Researcher: What chemical problem does this site on the Sinorhizobium CI repressor pose for a nanobody?

Target sequence: MNASKQNLSTDPRAIACEAAKTRAGGAKFLAQRLGVSRQLVHAWKIIPAKHVLRVERETGISCHILRPDVFGPAPVNKEAAE

Starting nanobody: EVQVVESGGGLVQPGGSLRLSCAASGFPSSVGPILSGWYRQAPGNQHERVAIIFRDKFTMYPDSVKGRFTISRDNAKNTGYLQMNSLKSEDTAVYYCAAVTSSNLNSLYWGQGTQVTVSS

Computed backbone of the complex, before any changes:
């Protein structure tokens, strides 16, 4: 069964955003490390493109997972290439 | 082609345990999916995410199952597991394994589902 409609719980970018907040210790701590308001980070459903590389550095979650639409597929695997 | 197949569902008493398996095939290389997870859907409800695991084995759980469910993965076998303990009647649902590849990060690949029924 595919969850095709506007369901952020199945969007890999949204899953990665949640993981970034969790690894940082919550939206408050992530916001502190990024130098932005906690309210802004708490509201993020997907990491904004301008913050992705800093979030990767702070959390260890690859920019290719956080925003594949900006950074392209992860370099390890590609179904067509292998 | 990418495929995931769930197994391990069944009927269990409240307080019991089940272990679900997710066999993945068609993923390039031996590293497996970038992330995978388990979702469940009861009749009349939308799906609920119950566990996520990343390739580096970082995990996430919603409060509804935290402490009771444990997701794990064996990257060498492209197989994932969901250990479900202290099962409750509200855990009754069809459970789906889902996975993401590096080349199609916009959607999940889903299996057929396995029924879990918790009933006295």
């Amino acid at each position: 069964m595919n969850a095709s409609k506007q369901n952020l719980s199945t969007d890999p970018r949204a899953i990665a955003c949640e993981a970034a907040k969790t690894r940082a210790g919550g939206a408050k701590f992530l916001a502190q490390r990024l130098g932005v308001s906690r309210q802004l980070v708490h509201a993020w459903k997907i990491i904004p493109a301008k913050h992705v590389l800093r979030v990767e550095r702070e959390t260890g979650i690859s920019c290719h997972i956080l925003r594949p639409d900006v950074f392209g597929p992860a370099p390890v695997n590609k179904e067509a290439a292998e | 082609e990418v495929q995931v197949v769930e197994s391990g569902g069944g009927l269990v008493q409240p307080g019991g345990s089940l272990r679900l398996s997710c066999a993945a095939s068609g993923f390039p290389s031996s590293v497996g999916p970038i992330l995978s997870g388990w979702y469940r859907q009861a009749p009349g409800n939308q799906h609920e995410r119950v566990a996520i695991i990343f390739r580096d084995k970082f995990t996430m759980y919603p409060d509804s199952v935290k402490g009771r469910f444990t997701i794990s993965r064996d990257n060498a076998k492209n197989t994932g597991y969901l250990q479900m303990n202290s099962l409750k009647s509200e855990d009754t649902a069809v459970y789906y394994c889902a996975a993401v590849t590096s080349s199609n990060l916009n959607s999940l690949y889903w299996g057929q589902g396995t029924q879990v029924t918790v009933s006295s």

Modeller: The site is mostly helical and mixes nonpolar side chains with charged ones, so a binder has to cover the former while leaving the latter paired or in water. Every structure and binding effect here is computed, with none measured. Numbering runs sequentially along each chain and follows no antibody scheme.

At the start, the nanobody's CDR2 covers target I15, E18, A19, T22 and R23, and CDR1 meets target I15 and I65. CDR3 reaches target T10, P12, H64, P68 and P73, while the framework engages target S9, T10 and E18. Each candidate is made from the baseline, the best design so far, and compared with it.

Researcher: What does the mutation S103R do in CDR3, where the serine only grazes target E79?

Modeller: The candidate is predicted to bind about as well, so the baseline stays. The pose shifts, and the arginine lies against target E82 and hydrogen bonds to its backbone. That residue ends the target chain and may be too mobile to offer much.

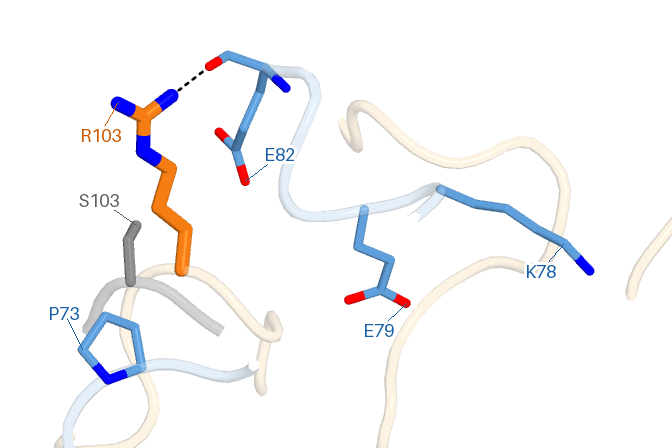
S103R is shown with target P73, K78, E79 and E82, with the old side chain gray, the new one orange and target residues blue. In every panel, a dashed line is a polar contact in that particular model; some don't hold up in repeat predictions, and the text doesn't count them.

Researcher: In CDR2, F54 rests on target A19 and D56 forms a salt bridge with target R23. What about F54Y with D56G?

Modeller: This pair is predicted to bind far worse and is dropped. No reliable pose emerges, so new contacts cannot be read. Glycine cannot make the salt bridge, and tyrosine may bring a hydroxyl onto a nonpolar surface, but their effects cannot be separated.

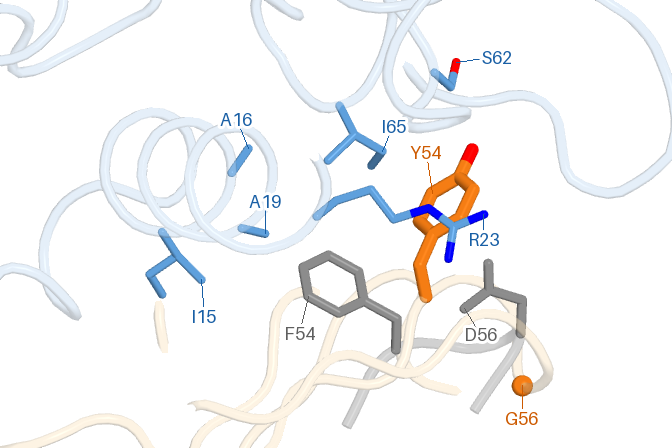
F54Y and D56G are shown with target I15, A16, A19, R23, S62 and I65.

Researcher: V31 in CDR1 brushes target N77. How does V31T fare?

Modeller: Predicted binding is essentially unchanged, and valine stays. Threonine makes only a glancing contact with target A80. The two side chains are similar in shape, and polarity probably matters little at this edge of the interface.

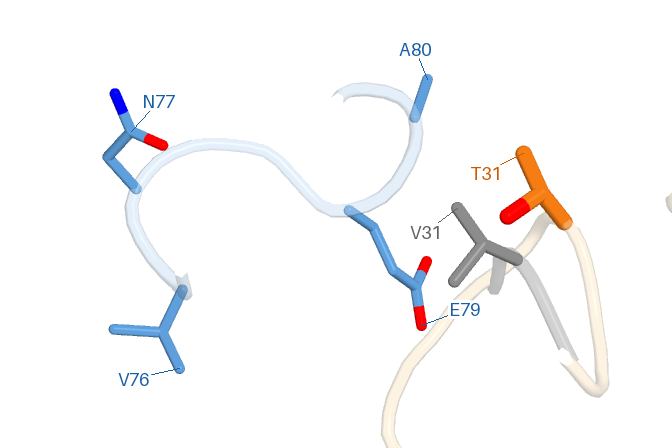
V31T is shown near target V76, N77, E79 and A80.

Researcher: And F58M, where the CDR2 phenylalanine lies across target A19, T22 and R23?

Modeller: It is predicted to bind worse, so F58 remains. Methionine touches target R23 and I61 in a shifted pose. Binder L35 gains target P12, and binder F54 gains target I15 and A16, but binder I34 loses target I65 and binder L105 loses target P68. A broad, rigid ring seems to seat the nanobody on this helix better than a flexible chain does.

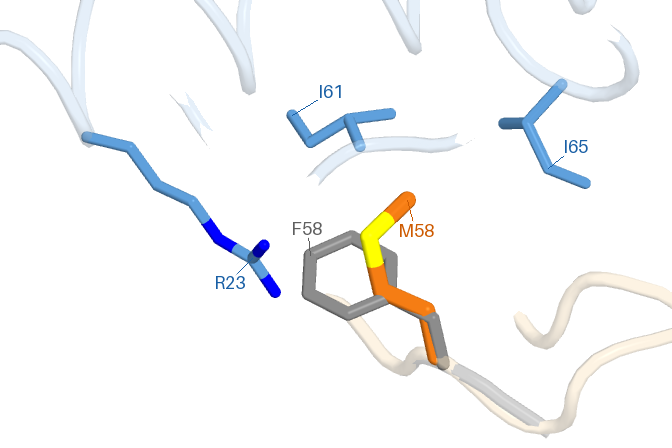
F58M is shown with target R23, I61 and I65, with the old binder laid onto the new pose.

Researcher: Neither P28 nor S29 in CDR1 keeps contact with the target. What happens with P28K and S29Y together?

Modeller: The candidate is predicted to bind worse and is set aside. The pose moves, yet neither new residue settles on the target, so contacts do not explain the loss. An altered loop shape is one possibility.

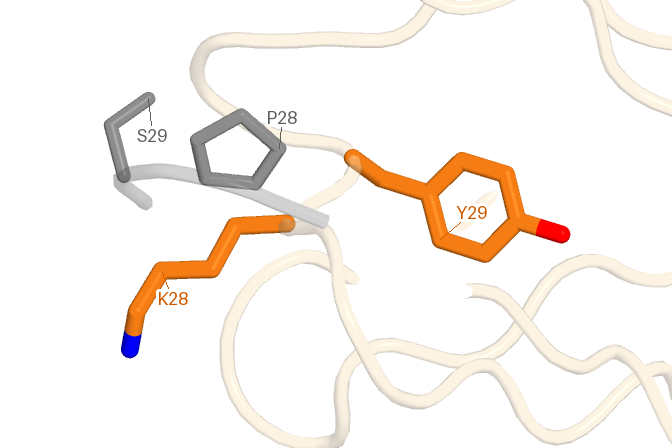
P28K and S29Y are shown with the old binder laid onto the new pose and no target residue close enough to draw.

Researcher: R55 in CDR2 also lacks a lasting target contact. What does R55G do?

Modeller: With glycine there, the nanobody is predicted to bind far worse, and arginine is retained. Glycine makes no stable contact either, but the pose changes. Binder D56 loses its salt bridge to target R23, binder F58 leaves target T22, and binder W110 leaves target T10, although binder F54 gains target I15. Glycine may loosen the loop that presents the neighboring contact residues.

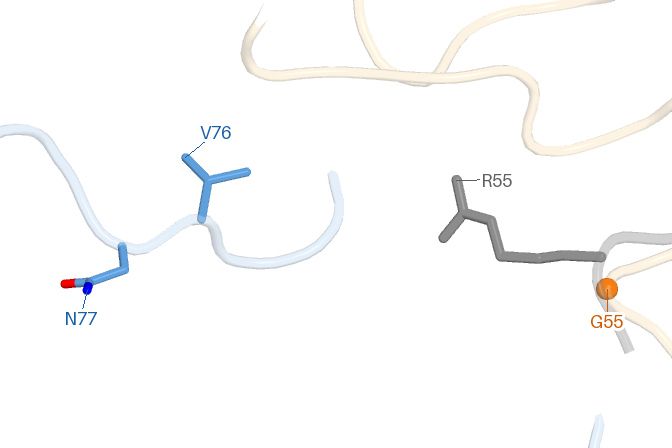
R55G is shown with target V76 and N77.

Researcher: Back at binder S103, with its faint touch on target E79, what about S103E?

Modeller: This one is predicted to bind much like the baseline, which stands. Glutamate only skims target P73. Since neither charge makes a clear difference here, the position probably stays largely in water.

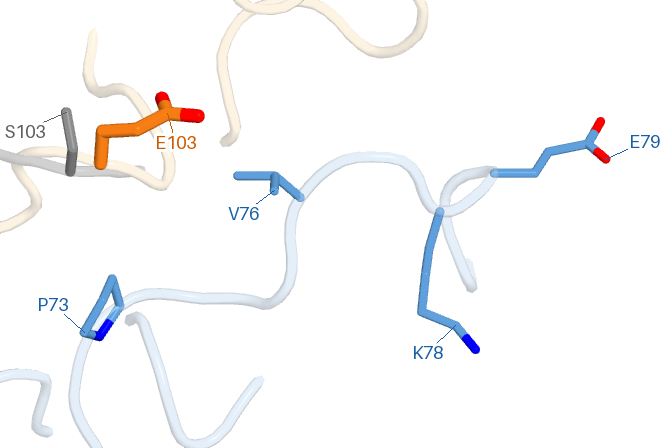
S103E is shown with target P73, V76, K78 and E79.

Researcher: T101 in CDR3 has no consistent partner on the target. How does T101L compare?

Modeller: It is predicted to bind better and becomes the baseline. The pose shifts, but leucine has no consistent partner either, so direct contacts do not account for the gain. It may favor a CDR3 shape that suits the site.

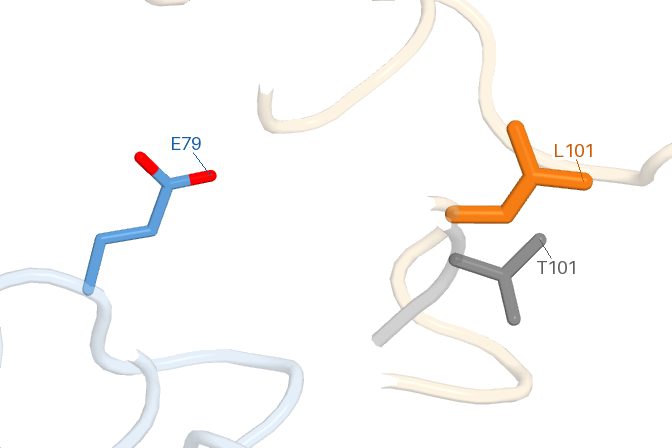
T101L is shown with target E79.

Researcher: Next door, binder V100 sits against target P12. What about V100L?

Modeller: The candidate is predicted to bind better, so the baseline now carries both L100 and L101. Leucine sits against the same target P12. Proline offers a nonpolar ring, and leucine's extra reach plausibly gives a snugger fit against it without needing a new partner.

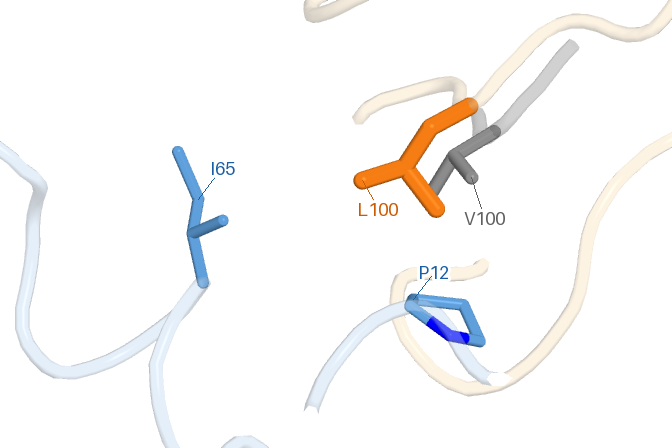
V100L is shown with target P12 and I65.

Researcher: G32 in CDR1 makes no regular contact with the target. What follows from G32R?

Modeller: That mutant is predicted to bind far worse, and the baseline holds. Arginine just brushes target E82. In CDR3, L105 loses target H64, while S103 moves against H64 and hydrogen bonds to the backbone of target A74. Arginine may fit poorly in this CDR1 sequence and disturb CDR3 indirectly.

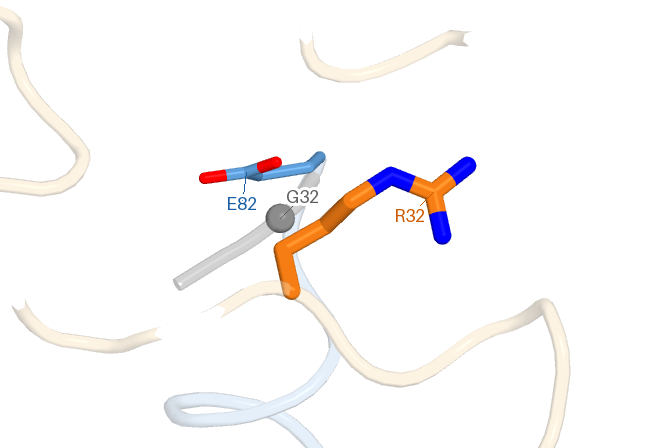
G32R is shown with target E82.

Researcher: In the baseline, CDR3's L108 covers target T10 and P12. How does L108T fare?

Modeller: It is predicted to bind far worse, so leucine stays. Threonine hardly reaches target P12, and the pose shifts. Again binder S103 replaces binder L105 on target H64 and bonds to the backbone of target A74. The shorter, more polar side chain probably leaves the patch poorly covered, and the added hydrogen bond does not appear to compensate.

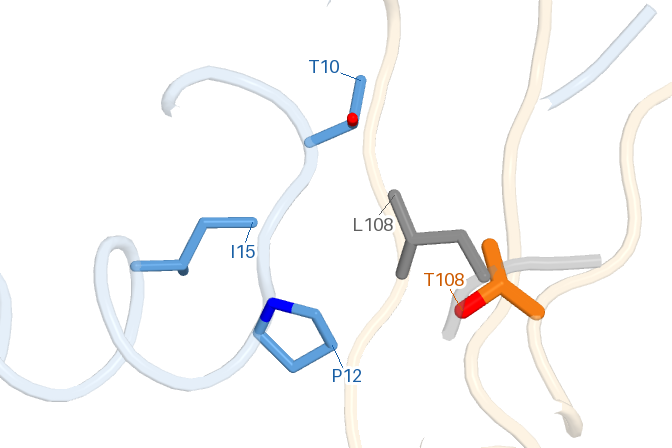
L108T is shown with target T10, P12 and I15.

Researcher: What about N106T, where the CDR3 asparagine leans on target P68?

Modeller: No real change in binding is predicted, and N106 is kept. Threonine leans on target P68 too, which suggests that either small polar side chain can supply this contact.

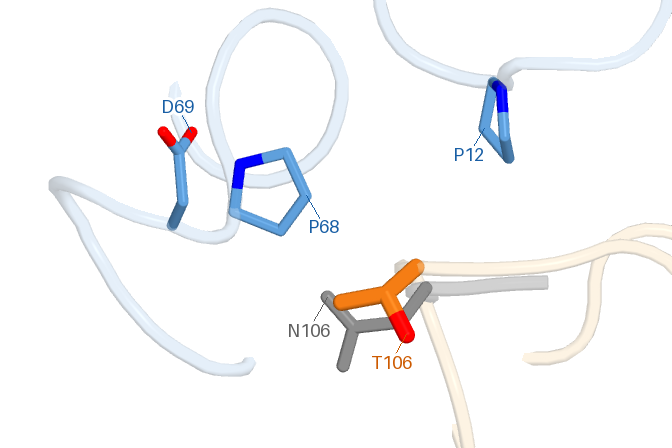
N106T is shown with target P12, P68 and D69.

Researcher: Binder F54 meets target A19, and binder L108 meets target T10 and P12. What do F54W and L108S do together?

Modeller: The combination is predicted to bind far worse and is not carried forward. Tryptophan spreads over target A16, A19, I61 and I65, while serine has no lasting contact. In the shifted pose, binder R49 loses its hydrogen bond to the backbone of target S9, binder F58 loses target A19, and binder L105 loses target H64. Binder S103 picks up target H64 and hydrogen bonds with target A74 and E79.

Losing the leucine is a plausible cause, given L108T, but the larger ring may also crowd CDR2. This candidate cannot divide the blame.

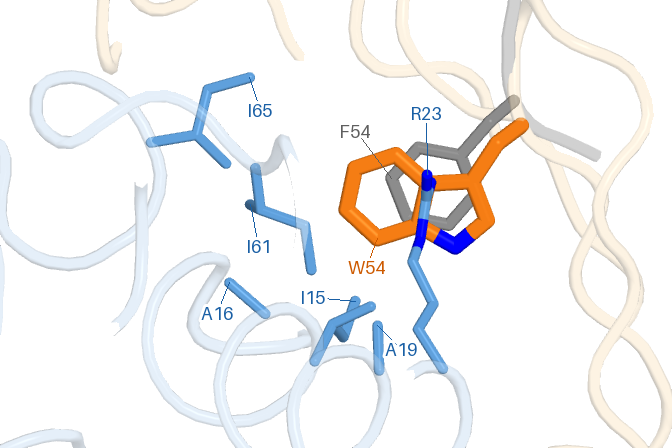
F54W is shown with target I15, A16, A19, R23, I61 and I65.

Researcher: What about G32R together with P33I? Neither original CDR1 residue holds a target contact.

Modeller: This pair is predicted to bind better, and both mutations join the baseline. Neither new residue holds a target contact, so the cause seems indirect. G32R alone fares far worse on the same baseline, so P33I makes the difference when arginine is present. Perhaps removing proline's backbone constraint lets the loop accommodate a residue other than glycine just before it. Whether P33I would help alone is unknown.

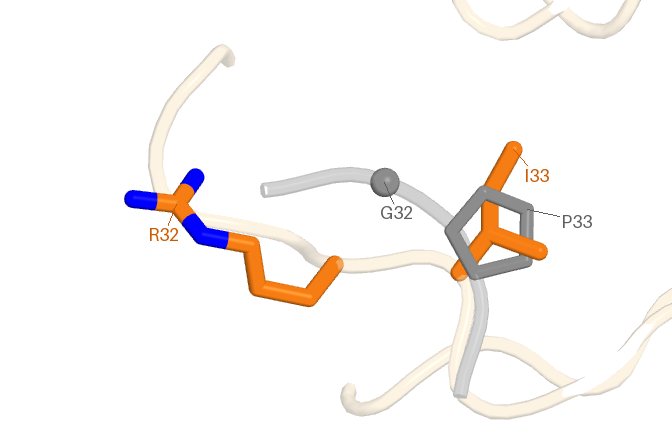
G32R and P33I are shown with no target residue close enough to draw.

Researcher: Binder L35 now only grazes target I15, and binder L100 rests on target P12. How does L35F with L100W compare?

Modeller: The candidate is predicted to bind worse, so both leucines remain. Phenylalanine contacts target P12 and I15, tryptophan contacts target P12, I65 and P68, and binder H47 gains a hydrogen bond to target S9. However, binder L105, N106 and L108 lose target H64, P68 and P12, respectively. The added bulk may push the rest of CDR3 away, though neither ring can be singled out.

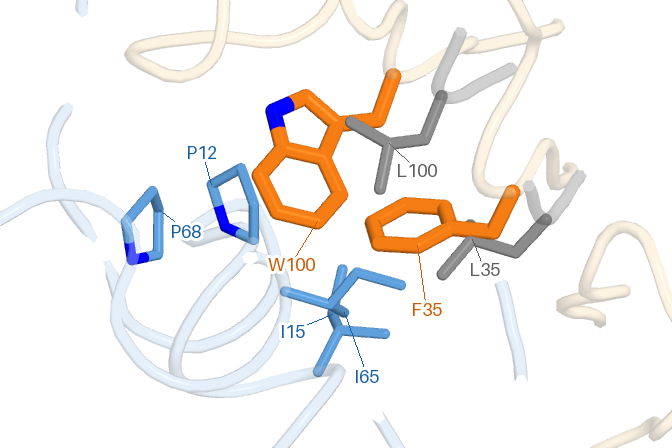
L100W and L35F are shown with target P12, I15, I65 and P68.

Researcher: And L100I, at that same leucine on target P12?

Modeller: The isoleucine version is predicted to bind worse, leaving the baseline as it is. It still touches target P12, so the partner alone does not explain the result. Isoleucine, like valine, branches right beside the backbone, whereas leucine branches one carbon farther out. Leucine's advantage over both suggests that shape matters here as well as size.

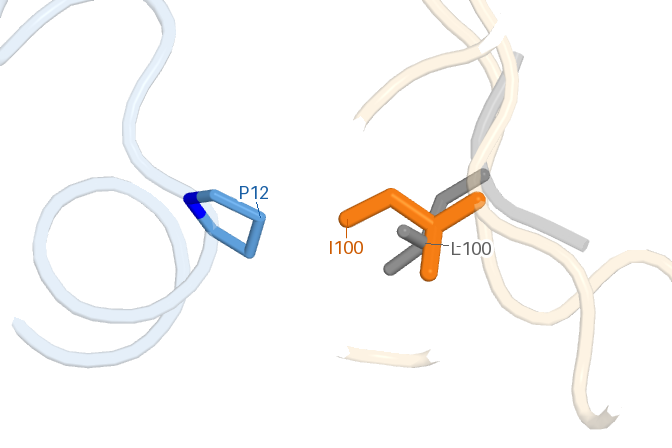
L100I is shown with target P12.

Researcher: Which design is best overall?

Modeller: It is the one carrying G32R, P33I, V100L and T101L. It is predicted to bind far better than the start, and its interface is modelled with confidence. Of the mutated residues, only L100 stays in contact with the target.

Final nanobody: EVQVVESGGGLVQPGGSLRLSCAASGFPSSVRIILSGWYRQAPGNQHERVAIIFRDKFTMYPDSVKGRFTISRDNAKNTGYLQMNSLKSEDTAVYYCAALLSSNLNSLYWGQGTQVTVSS

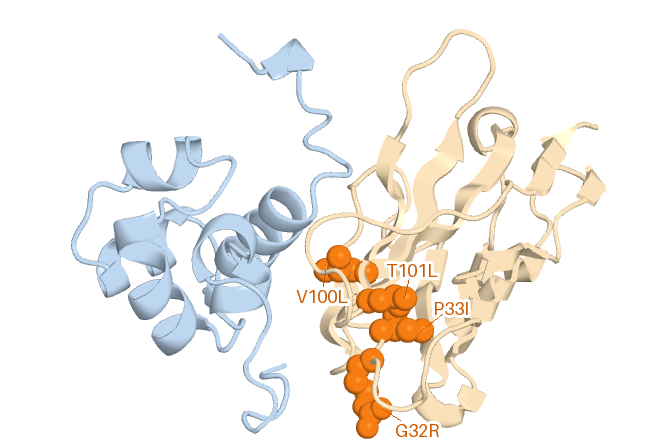
The final complex is shown with the target pale blue, the binder pale orange and the side chains that differ from the start as orange spheres.

Researcher: What does this target want from a binder?

Modeller: The predictions favor leucine at binder positions 100 and 108, around target P12 and T10. In CDR2 they favor keeping F54 and F58 over target A19, with acidic D56 facing target R23. Away from direct contact, they prefer binder R55, L101 and the pairing of R32 with I33.

Other modelled contacts are never varied. Nonpolar binder I34, I52, M60 and L105 cover target I65, I15, A19 and H64, respectively. In the framework, aromatic Y39 and W110 meet target T10, Y39 and R49 hydrogen bond to the backbone of target S9, and R49 pairs with target E18.

The predictions argue against a small polar residue at binder position 108, methionine at 58, glycine at 55, branching beside the backbone at 100, and R32 while P33 remains. Candidates with larger rings at 35, 54 or 100 also fare worse, though each carries a second mutation. Overall, they favor a well-fitted nonpolar surface over extra bulk or added charge at the rim.